Biochemist: The target is a PEP-CTERM protein-sorting domain-containing protein from Colwelliaceae: MKLKLLKILLPLTFCFGLITNAQANLITNYNPEDVNSSVISNDIQNWFTVDVSDELDSFILSFDWKDQGFGNRKGKLFYSIAGINWTDLGLLAEHNLTSHSVLVNRSELDFFNTPTTLDFGFVVGGGGGHSLSVSNVALTVTNTNVPEPSTLAIFAFAMIGLASRKFKKQS

The starting binder is a nanobody: DVQLVESGGGVVQPGGSLRLSCVASGYSISSYTMGWYRQAPGKEREKVAHIFTSGTTDYADSAKGRFTISRDESKNTVYLQMNSLRPEDTAAYYCRAVRSGSRDNYWGQGTLVTVSS

Predicted complex (target, then binder):
Amino acid sequence: MKLKLLKILLPLTFCFGLITNAQANLITNYNPEDVNSSVISNDIQNWFTVDVSDELDSFILSFDWKDQGFGNRKGKLFYSIAGINWTDLGLLAEHNLTSHSVLVNRSELDFFNTPTTLDFGFVVGGGGGHSLSVSNVALTVTNTNVPEPSTLAIFAFAMIGLASRKFKKQS
Amino acid sequence: DVQLVESGGGVVQPGGSLRLSCVASGYSISSYTMGWYRQAPGKEREKVAHIFTSGTTDYADSAKGRFTISRDESKNTVYLQMNSLRPEDTAAYYCRAVRSGSRDNYWGQGTLVTVSS
């Protein structure tokens, strides 16, 4: 009896694993506009927005940038889902033009099931006498293409049906 | 300038319906991804629905099956039809206009929806 239960559980576990491997990723590339701003504000300024049509998995933002400020007078970059609740990318612009690439992946993103917007912003804050320059901007967005629930239900039902046929033949 | 003006909010009993309108001026909505957002007292603002330039729509889980976003380009207006309203739908509702790949990102001033018995 113990061995029969183990034999049944192993095939069902394997079939479930096959269903979960049906996902496909979509990759979209963008070349957003540059930032050249000496407008001093501690409020996040809109930079650019992209529509994301499937479950957002990750993005890579690449750029060259500089800001001549010191201390709190440094350019900062931000992202947001749906244009609210901005997240700091955690970088500070250096005095000299410097290349950066930032990866934000699923472990750092809120999981959501529907298309939305991915928004980017900047701050040139802390006081006057500096400016932010961001150039050679590239964005790569990866979306996970999740099958519709009806498709998953059809696959699950088919797997259950196959198991049921095997059980009937043995009895 | 793009200006967005919401209307159609009010007080309604649970299970009731409302239709919100967002009239845009300054630009045609055909070039914009339009959205509805809401903010309940003491809560963060959240997405309710989008309608993309392609006409594709998407909804927050809380809105699926109850709310419908639509647009009428001849009136430069976006609608949110809200059915089977619940007390948790009580919020200020905001219209948003965004053009993908650009700096264009506009919000309306909001319209209040109250669902109470």
């Amino acid at each position: 009896m113990k061995l029969k239960l183990l034999k049944i559980l192993l095939p069902l576990t394997f079939c479930f694993g096959l269903i979960t491997n049906a996902q496909a990723n979509l990759i979209t590339n963008y070349n957003p506009e540059d930032v050249n701003s000496s407008v001093i504000s501690n409020d996040i300024q809109n930079w650019f927005t992209v529509d994301v049509s499937d479950e957002l998995d990750s993005f890579i933002l690449s750029f060259d940038w500089k800001d001549q400020g010191f201390g709190n007078r440094k350019g900062k970059l931000f992202y947001s889902i749906a244009g609210i609740n901005w997240t700091d990318l955690g970088l500070l612009a250096e005095h000299n033009l410097t290349s950066h690439s930032v990866l934000v992946n699923r472990s750092e993103l809120d999981f959501f099931n529907t298309p939305t917007t991915l928004d980017f912003g900047f701050v040139v804050g802390g006081g006057g006498g500096h400016s932010l320059s961001v150039s050679n901007v590239a964005l790569t967005v990866t979306n996970t293409n999740v099958p519709e629930p009806s498709t998953l239900a059809i696959f699950a039902f088919a797997m259950i049906g196959l198991a049921s046929r095997k059980f009937k033949k043995q009895s | 300038d793009v200006q967005l003006v919401e209307s159609g909010g009010g007080v309604v009993q649970p299970g009731g319906s409302l239709r919100l309108s967002c009239v845009a001026s300054g630009y045609s909505i055909s070039s914009y991804t339009m959205g509805w957002y809401r903010q309940a007292p003491g809560k963060e603002r959240e997405k309710v629905a989008h309608i993309f330039t392609s006409g594709t729509t998407d909804y927050a889980d809380s809105a699926k099956g109850r709310f419908t976003i639509s647009r009428d380009e001849s009136k430069n207006t976006v609608y949110l039809q809200m059915n089977s309203l619940r007390p948790e739908d009580t919020a200020a509702y905001y219209c948003r206009a965004v053009r993908s790949g650009s700096r264009d990102n506009y919000w309306g001033q909001g319209t209040l929806v109250t669902v109470s018995s």

Where do they meet?

Structural biologist: The complexes are modelled, so every structure and outcome is a prediction, not a measurement. Numbering is sequential along each chain, without an antibody scheme. The binder's CDR3 loop runs along the target strand from Asn46 to Asp51, and its arginines reach target Glu33 and Asp119. CDR2 lies against target Pro115, and the framework meets the loop around target Ala82.

Biochemist: Take binder Tyr59 to His with Ser102 to Thr. Is the effect on affinity enhancing, neutral or detrimental?

Structural biologist: Enhancing, as predicted, so this becomes the parent sequence for the next mutant. In CDR3, Ser102 only grazes the target strand, whereas Thr102 makes a backbone-to-backbone hydrogen bond with target Thr49. Threonine's preference for extended backbones may help. Position 59 in CDR2 loses a faint contact with target Thr114, and binder Lys47 gains packing against target Ala82. Neither replacement can take sole credit.

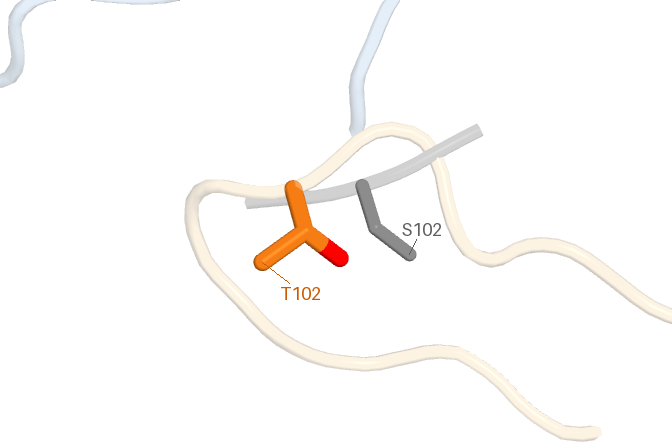
Ser102 to Thr, with the old side chain gray and the new one orange; target residues, blue in close-ups, are too distant to appear. Dashes in these pictures mark polar contacts in a single prediction; the text counts only contacts that most of the models share.

Biochemist: Should Phe52 to Tyr with Gly101 to Tyr go into affinity maturation?

Structural biologist: No; predicted binding falls sharply. Phe52 in CDR2 rests against target Asp51, Pro115 and Thr116, while Gly101 in CDR3 pairs its backbone with target Thr49. The mutant has no reliable pose, so crowding of that pairing is only a guess.

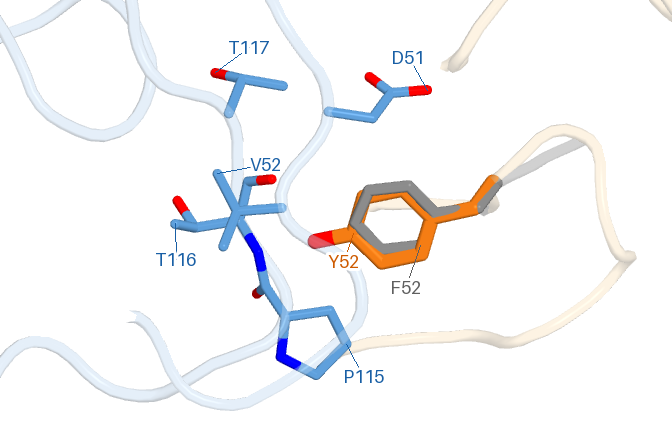
Phe52 to Tyr, laid onto the parent pose near target Asp51, Pro115 and Thr116.

Biochemist: Does Asp58 to Ser with His59 to Tyr make a weaker or stronger partner?

Structural biologist: Stronger, the model suggests, and it becomes the parent sequence. Ser58 keeps the aspartate's packing against target Pro115 and adds a hydrogen bond to its backbone, which may suit a small, neutral donor. Binder Lys47 also bonds to that backbone, and binder Arg96 to that of target Ala82. The restored Tyr59 makes no lasting contact, though it could contribute indirectly.

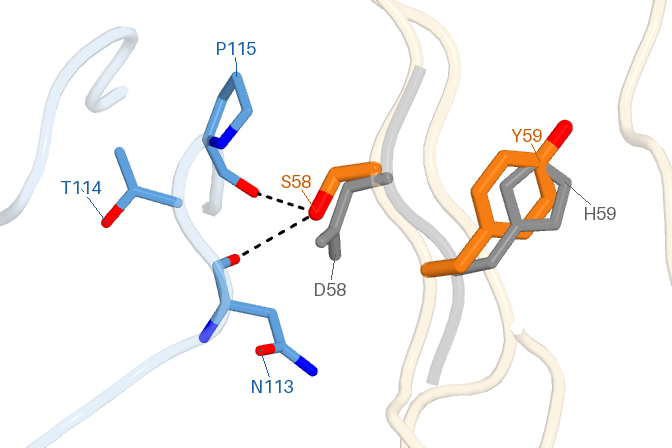
Asp58 to Ser and His59 to Tyr, with target Asn113, Thr114 and Pro115.

Biochemist: Your verdict on Tyr59 to Phe with Val98 to Leu: tighter, looser or the same?

Structural biologist: Much looser, by prediction. Val98 in CDR3 sits against target Thr49. Leucine also reaches target Thr117, but binder Arg96 loses its bond to target Ala82, perhaps displaced by the extra bulk. Position 59 still has no stable contact.

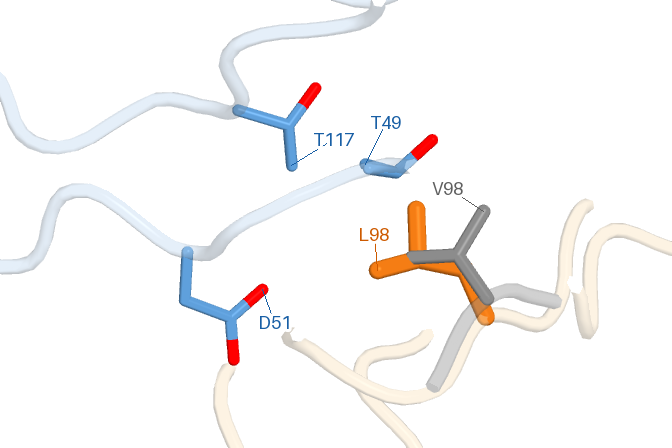
Val98 to Leu, with target Thr49, Asp51 and Thr117.

Biochemist: How would you classify Ser100 to Lys with Asn105 to Pro?

Structural biologist: Strongly detrimental to predicted affinity, with no dependable pose. In the parent's CDR3, Ser100 bonds to the backbone of target Asp51, and Asn105 to target Asn46. Lysine lacks the short hydroxyl, and proline removes the amide and constrains the loop, so either could be responsible.

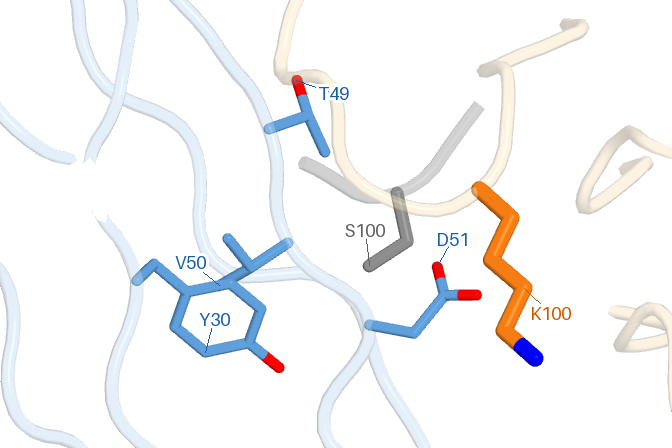
Ser100 to Lys, laid onto the parent pose near target Val50 and Asp51.

Biochemist: Should we adopt Phe52 to Leu, Ser58 to Tyr and Gly101 to Val?

Structural biologist: No; together they greatly undermine modelled binding. They remove the ring against target Pro115, the serine bonded to its backbone, and the glycine paired with target Thr49. Without a trustworthy pose, I cannot apportion the loss.

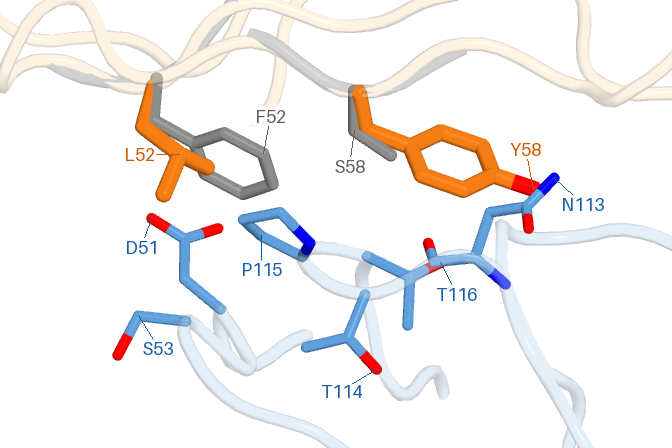
Phe52 to Leu and Ser58 to Tyr, laid onto the parent pose near target Asp51, Thr114 and Pro115.

Biochemist: Is the mutant with Phe52 to Leu, Tyr59 to Phe and Val98 to Ala weaker or stronger?

Structural biologist: Weaker, in the prediction. Leu52 keeps target Asp51 and Pro115 but trades Thr116 for Ser53. Ala98 hardly reaches target Thr49, and position 59 stays unengaged. Binder Arg103 loses its bond to target Asp34. New contacts, from binder Arg96 to target Thr117 and binder Trp107 to target Ile84, apparently fail to compensate.

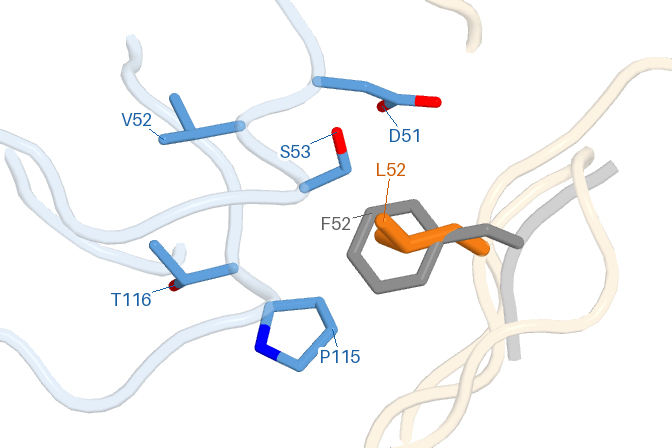
Phe52 to Leu, with target Asp51, Ser53, Pro115 and Thr116.

Biochemist: Gly101 to Leu with Thr102 to Phe: tighter, looser or the same?

Structural biologist: Far looser, as computed, and the binder cannot be placed reliably. Both parent residues pair with target Thr49 through their backbones. Large side chains may prevent that close approach.

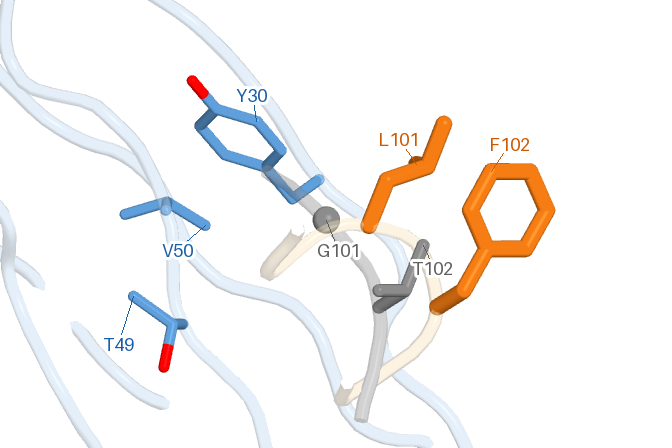
Gly101 to Leu and Thr102 to Phe, laid onto the parent pose near target Tyr30, Thr49 and Val50.

Biochemist: Classify Gly101 to Met with Thr102 to Tyr.

Structural biologist: Severely detrimental in the model, again without a credible pose. A flexible chain and a more polar ring fail too, suggesting that the pairing with target Thr49 needs compact residues or glycine's backbone freedom.

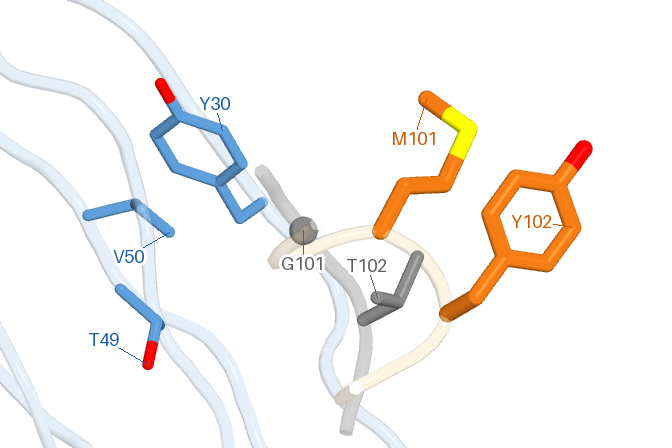
Gly101 to Met and Thr102 to Tyr, laid onto the parent pose near target Tyr30, Thr49 and Val50.

Biochemist: Should Arg103 to Lys with Asn105 to Ser go forward?

Structural biologist: No; they are expected to weaken binding. Arg103 forms a salt bridge with target Glu33, bonds to the backbones of target Asp34 and Asn46, and lies against target Trp47. Lysine keeps the charge but only brushes this patch, and Ser105 loses the asparagine's bond to target Asn46. Reach and hydrogen-bond geometry probably matter here.

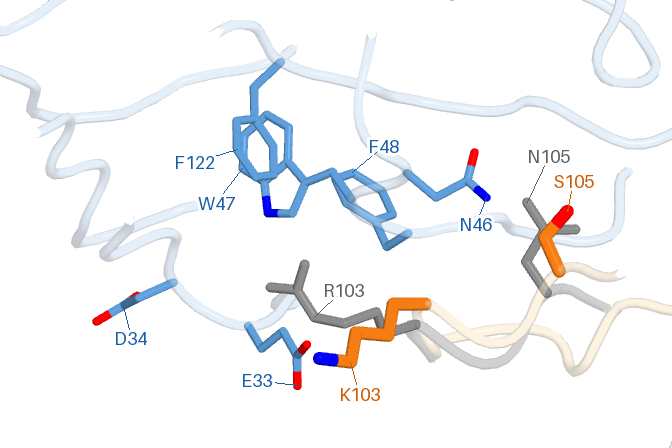
Arg103 to Lys and Asn105 to Ser, with target Glu33, Asp34, Asn46 and Trp47.

Biochemist: Do Thr56 to Phe, Thr57 to Leu and Ser100 to Phe give a weaker or stronger partner?

Structural biologist: A much weaker one is predicted, with its placement uncertain. In the parent's CDR2, Thr56 skims target Pro115 and Thr57 has no persistent contact. Ser100 fits against target Val50 and Asp51, so losing its fit and hydrogen bond is a plausible, unproven cause.

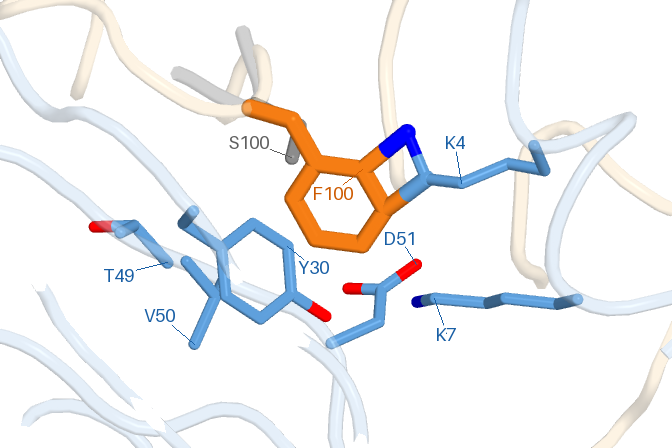
Ser100 to Phe, with target Tyr30, Thr49, Val50 and Asp51.

Biochemist: What is the verdict on Arg96 to Glu with Arg103 to Lys?

Structural biologist: Much looser predicted binding, and no convincing pose. Arg96 in CDR3 forms a salt bridge with target Asp119, which glutamate would probably repel. Lys103 may add to the damage around target Glu33.

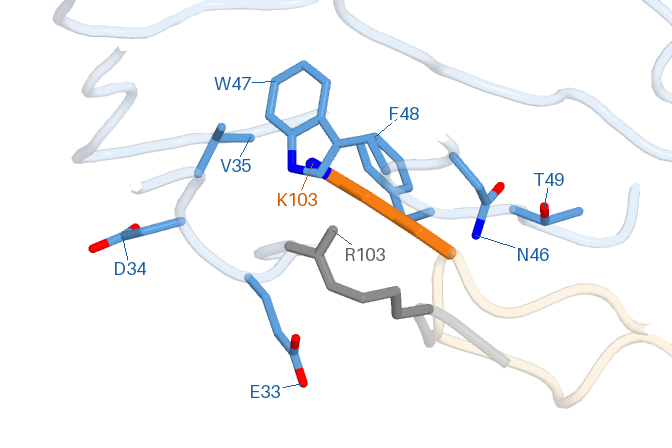
Arg103 to Lys, laid onto the parent pose near target Glu33, Asp34 and Trp47.

Biochemist: Is His50 to Gly with Phe52 to Leu enhancing, neutral or detrimental?

Structural biologist: Highly detrimental, by prediction, leaving the pose unresolved. Both CDR2 rings press against target Thr116 in the parent sequence. Leu52 retains a pose in another mutant, so removing both rings may leave too little packing.

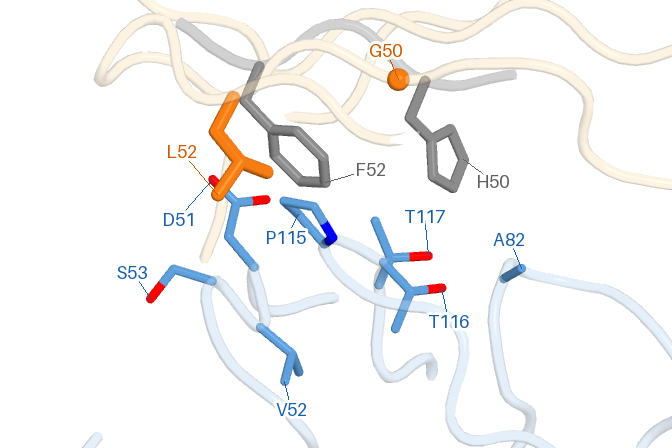
His50 to Gly and Phe52 to Leu, with target Asp51, Pro115 and Thr116.

Biochemist: Does Phe52 to Leu with Ser100 to Arg belong in affinity maturation?

Structural biologist: No; computed binding drops steeply, and no reliable pose emerges. Both parent residues touch target Asp51. Arginine might look attractive beside an aspartate, but serine bonds to its backbone, where small size may count for more than charge.

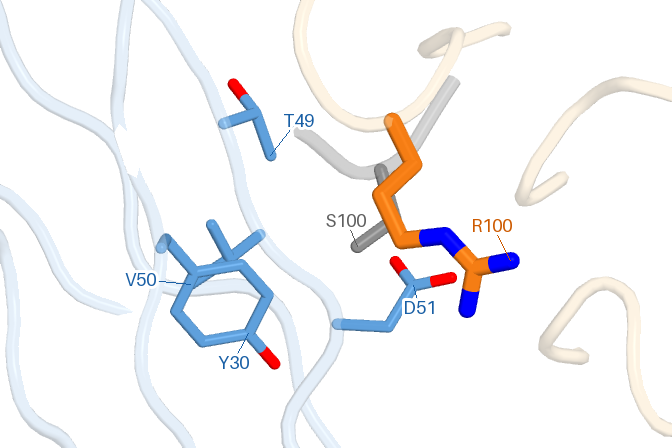
Ser100 to Arg, laid onto the parent pose near target Val50 and Asp51.

Biochemist: Weaker or stronger with His50 to Tyr and Tyr59 to Thr?

Structural biologist: Far weaker, the model indicates. Yet Tyr50 keeps the packing against target Thr116, and both it and binder Arg96 gain hydrogen bonds to target Thr117. Position 59 remains unengaged. The contacts do not explain this result.

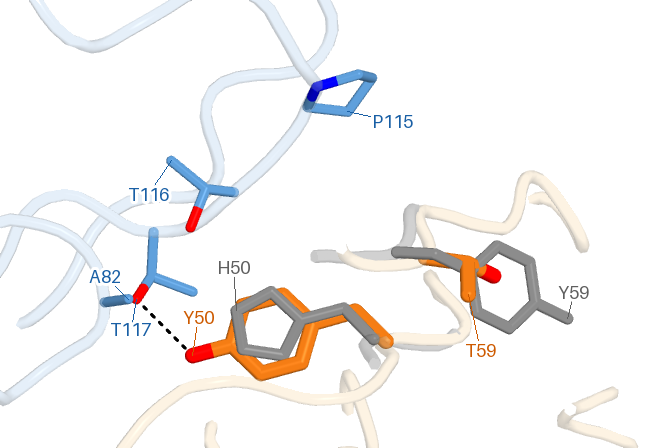
His50 to Tyr and Tyr59 to Thr, with target Ala82, Pro115, Thr116 and Thr117.

Biochemist: Ser31 to Ile, Ser54 to Asp and Val98 to Thr: tighter, looser or the same?

Structural biologist: Tighter, by prediction, and all three enter the parent sequence. Positions 31 in CDR1 and 54 in CDR2 have no stable target contact before or after. Thr98 rests against target Thr49 as valine does. Its similar shape and added hydroxyl may suit that polar neighbour, but the contacts reveal no clear cause.

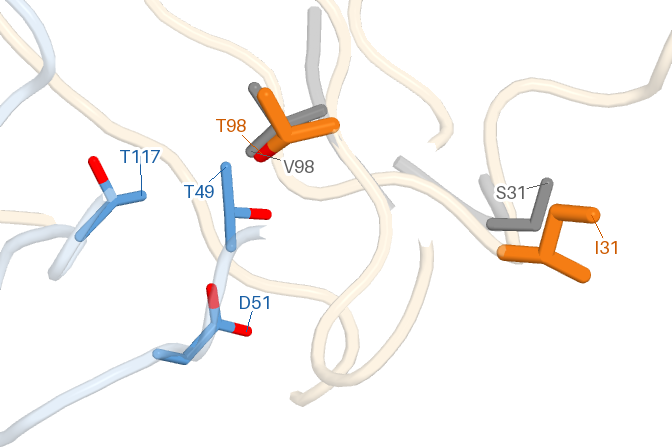
Val98 to Thr and Ser31 to Ile, with target Thr49, Asp51 and Thr117.

Biochemist: Which design is best overall?

Structural biologist: The one carrying Ser31 to Ile, Ser54 to Asp, Asp58 to Ser, Val98 to Thr and Ser102 to Thr. Its interface is confidently modelled, and its predicted binding is far better than the starting design's: DVQLVESGGGVVQPGGSLRLSCVASGYSISIYTMGWYRQAPGKEREKVAHIFTDGTTSYADSAKGRFTISRDESKNTVYLQMNSLRPEDTAAYYCRATRSGTRDNYWGQGTLVTVSS

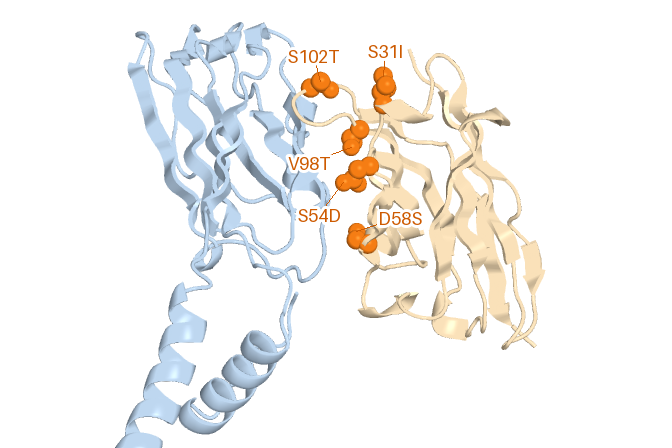
The final complex, with the target pale blue, the binder pale orange and side chains that differ from the start as orange spheres.

Biochemist: What does this target want from a binder?

Structural biologist: The predictions favor compact Ser100, Gly101 and Thr102, bonded to the target's backbone at Thr49 and Asp51, with a modest, beta-branched residue at binder position 98. They favor Arg96 and Arg103 facing target Asp119 and Glu33, and the amide of Asn105 meeting target Asn46. In CDR2, they favor the rings of His50 and Phe52 against target Thr116, and a small hydroxyl-bearing residue at 58 beside target Pro115.

They disfavor bulk at binder positions 100 to 102, replacing either arginine, and stripping the CDR2 rings. Because every mutant combines replacements, these preferences at single positions remain inferences.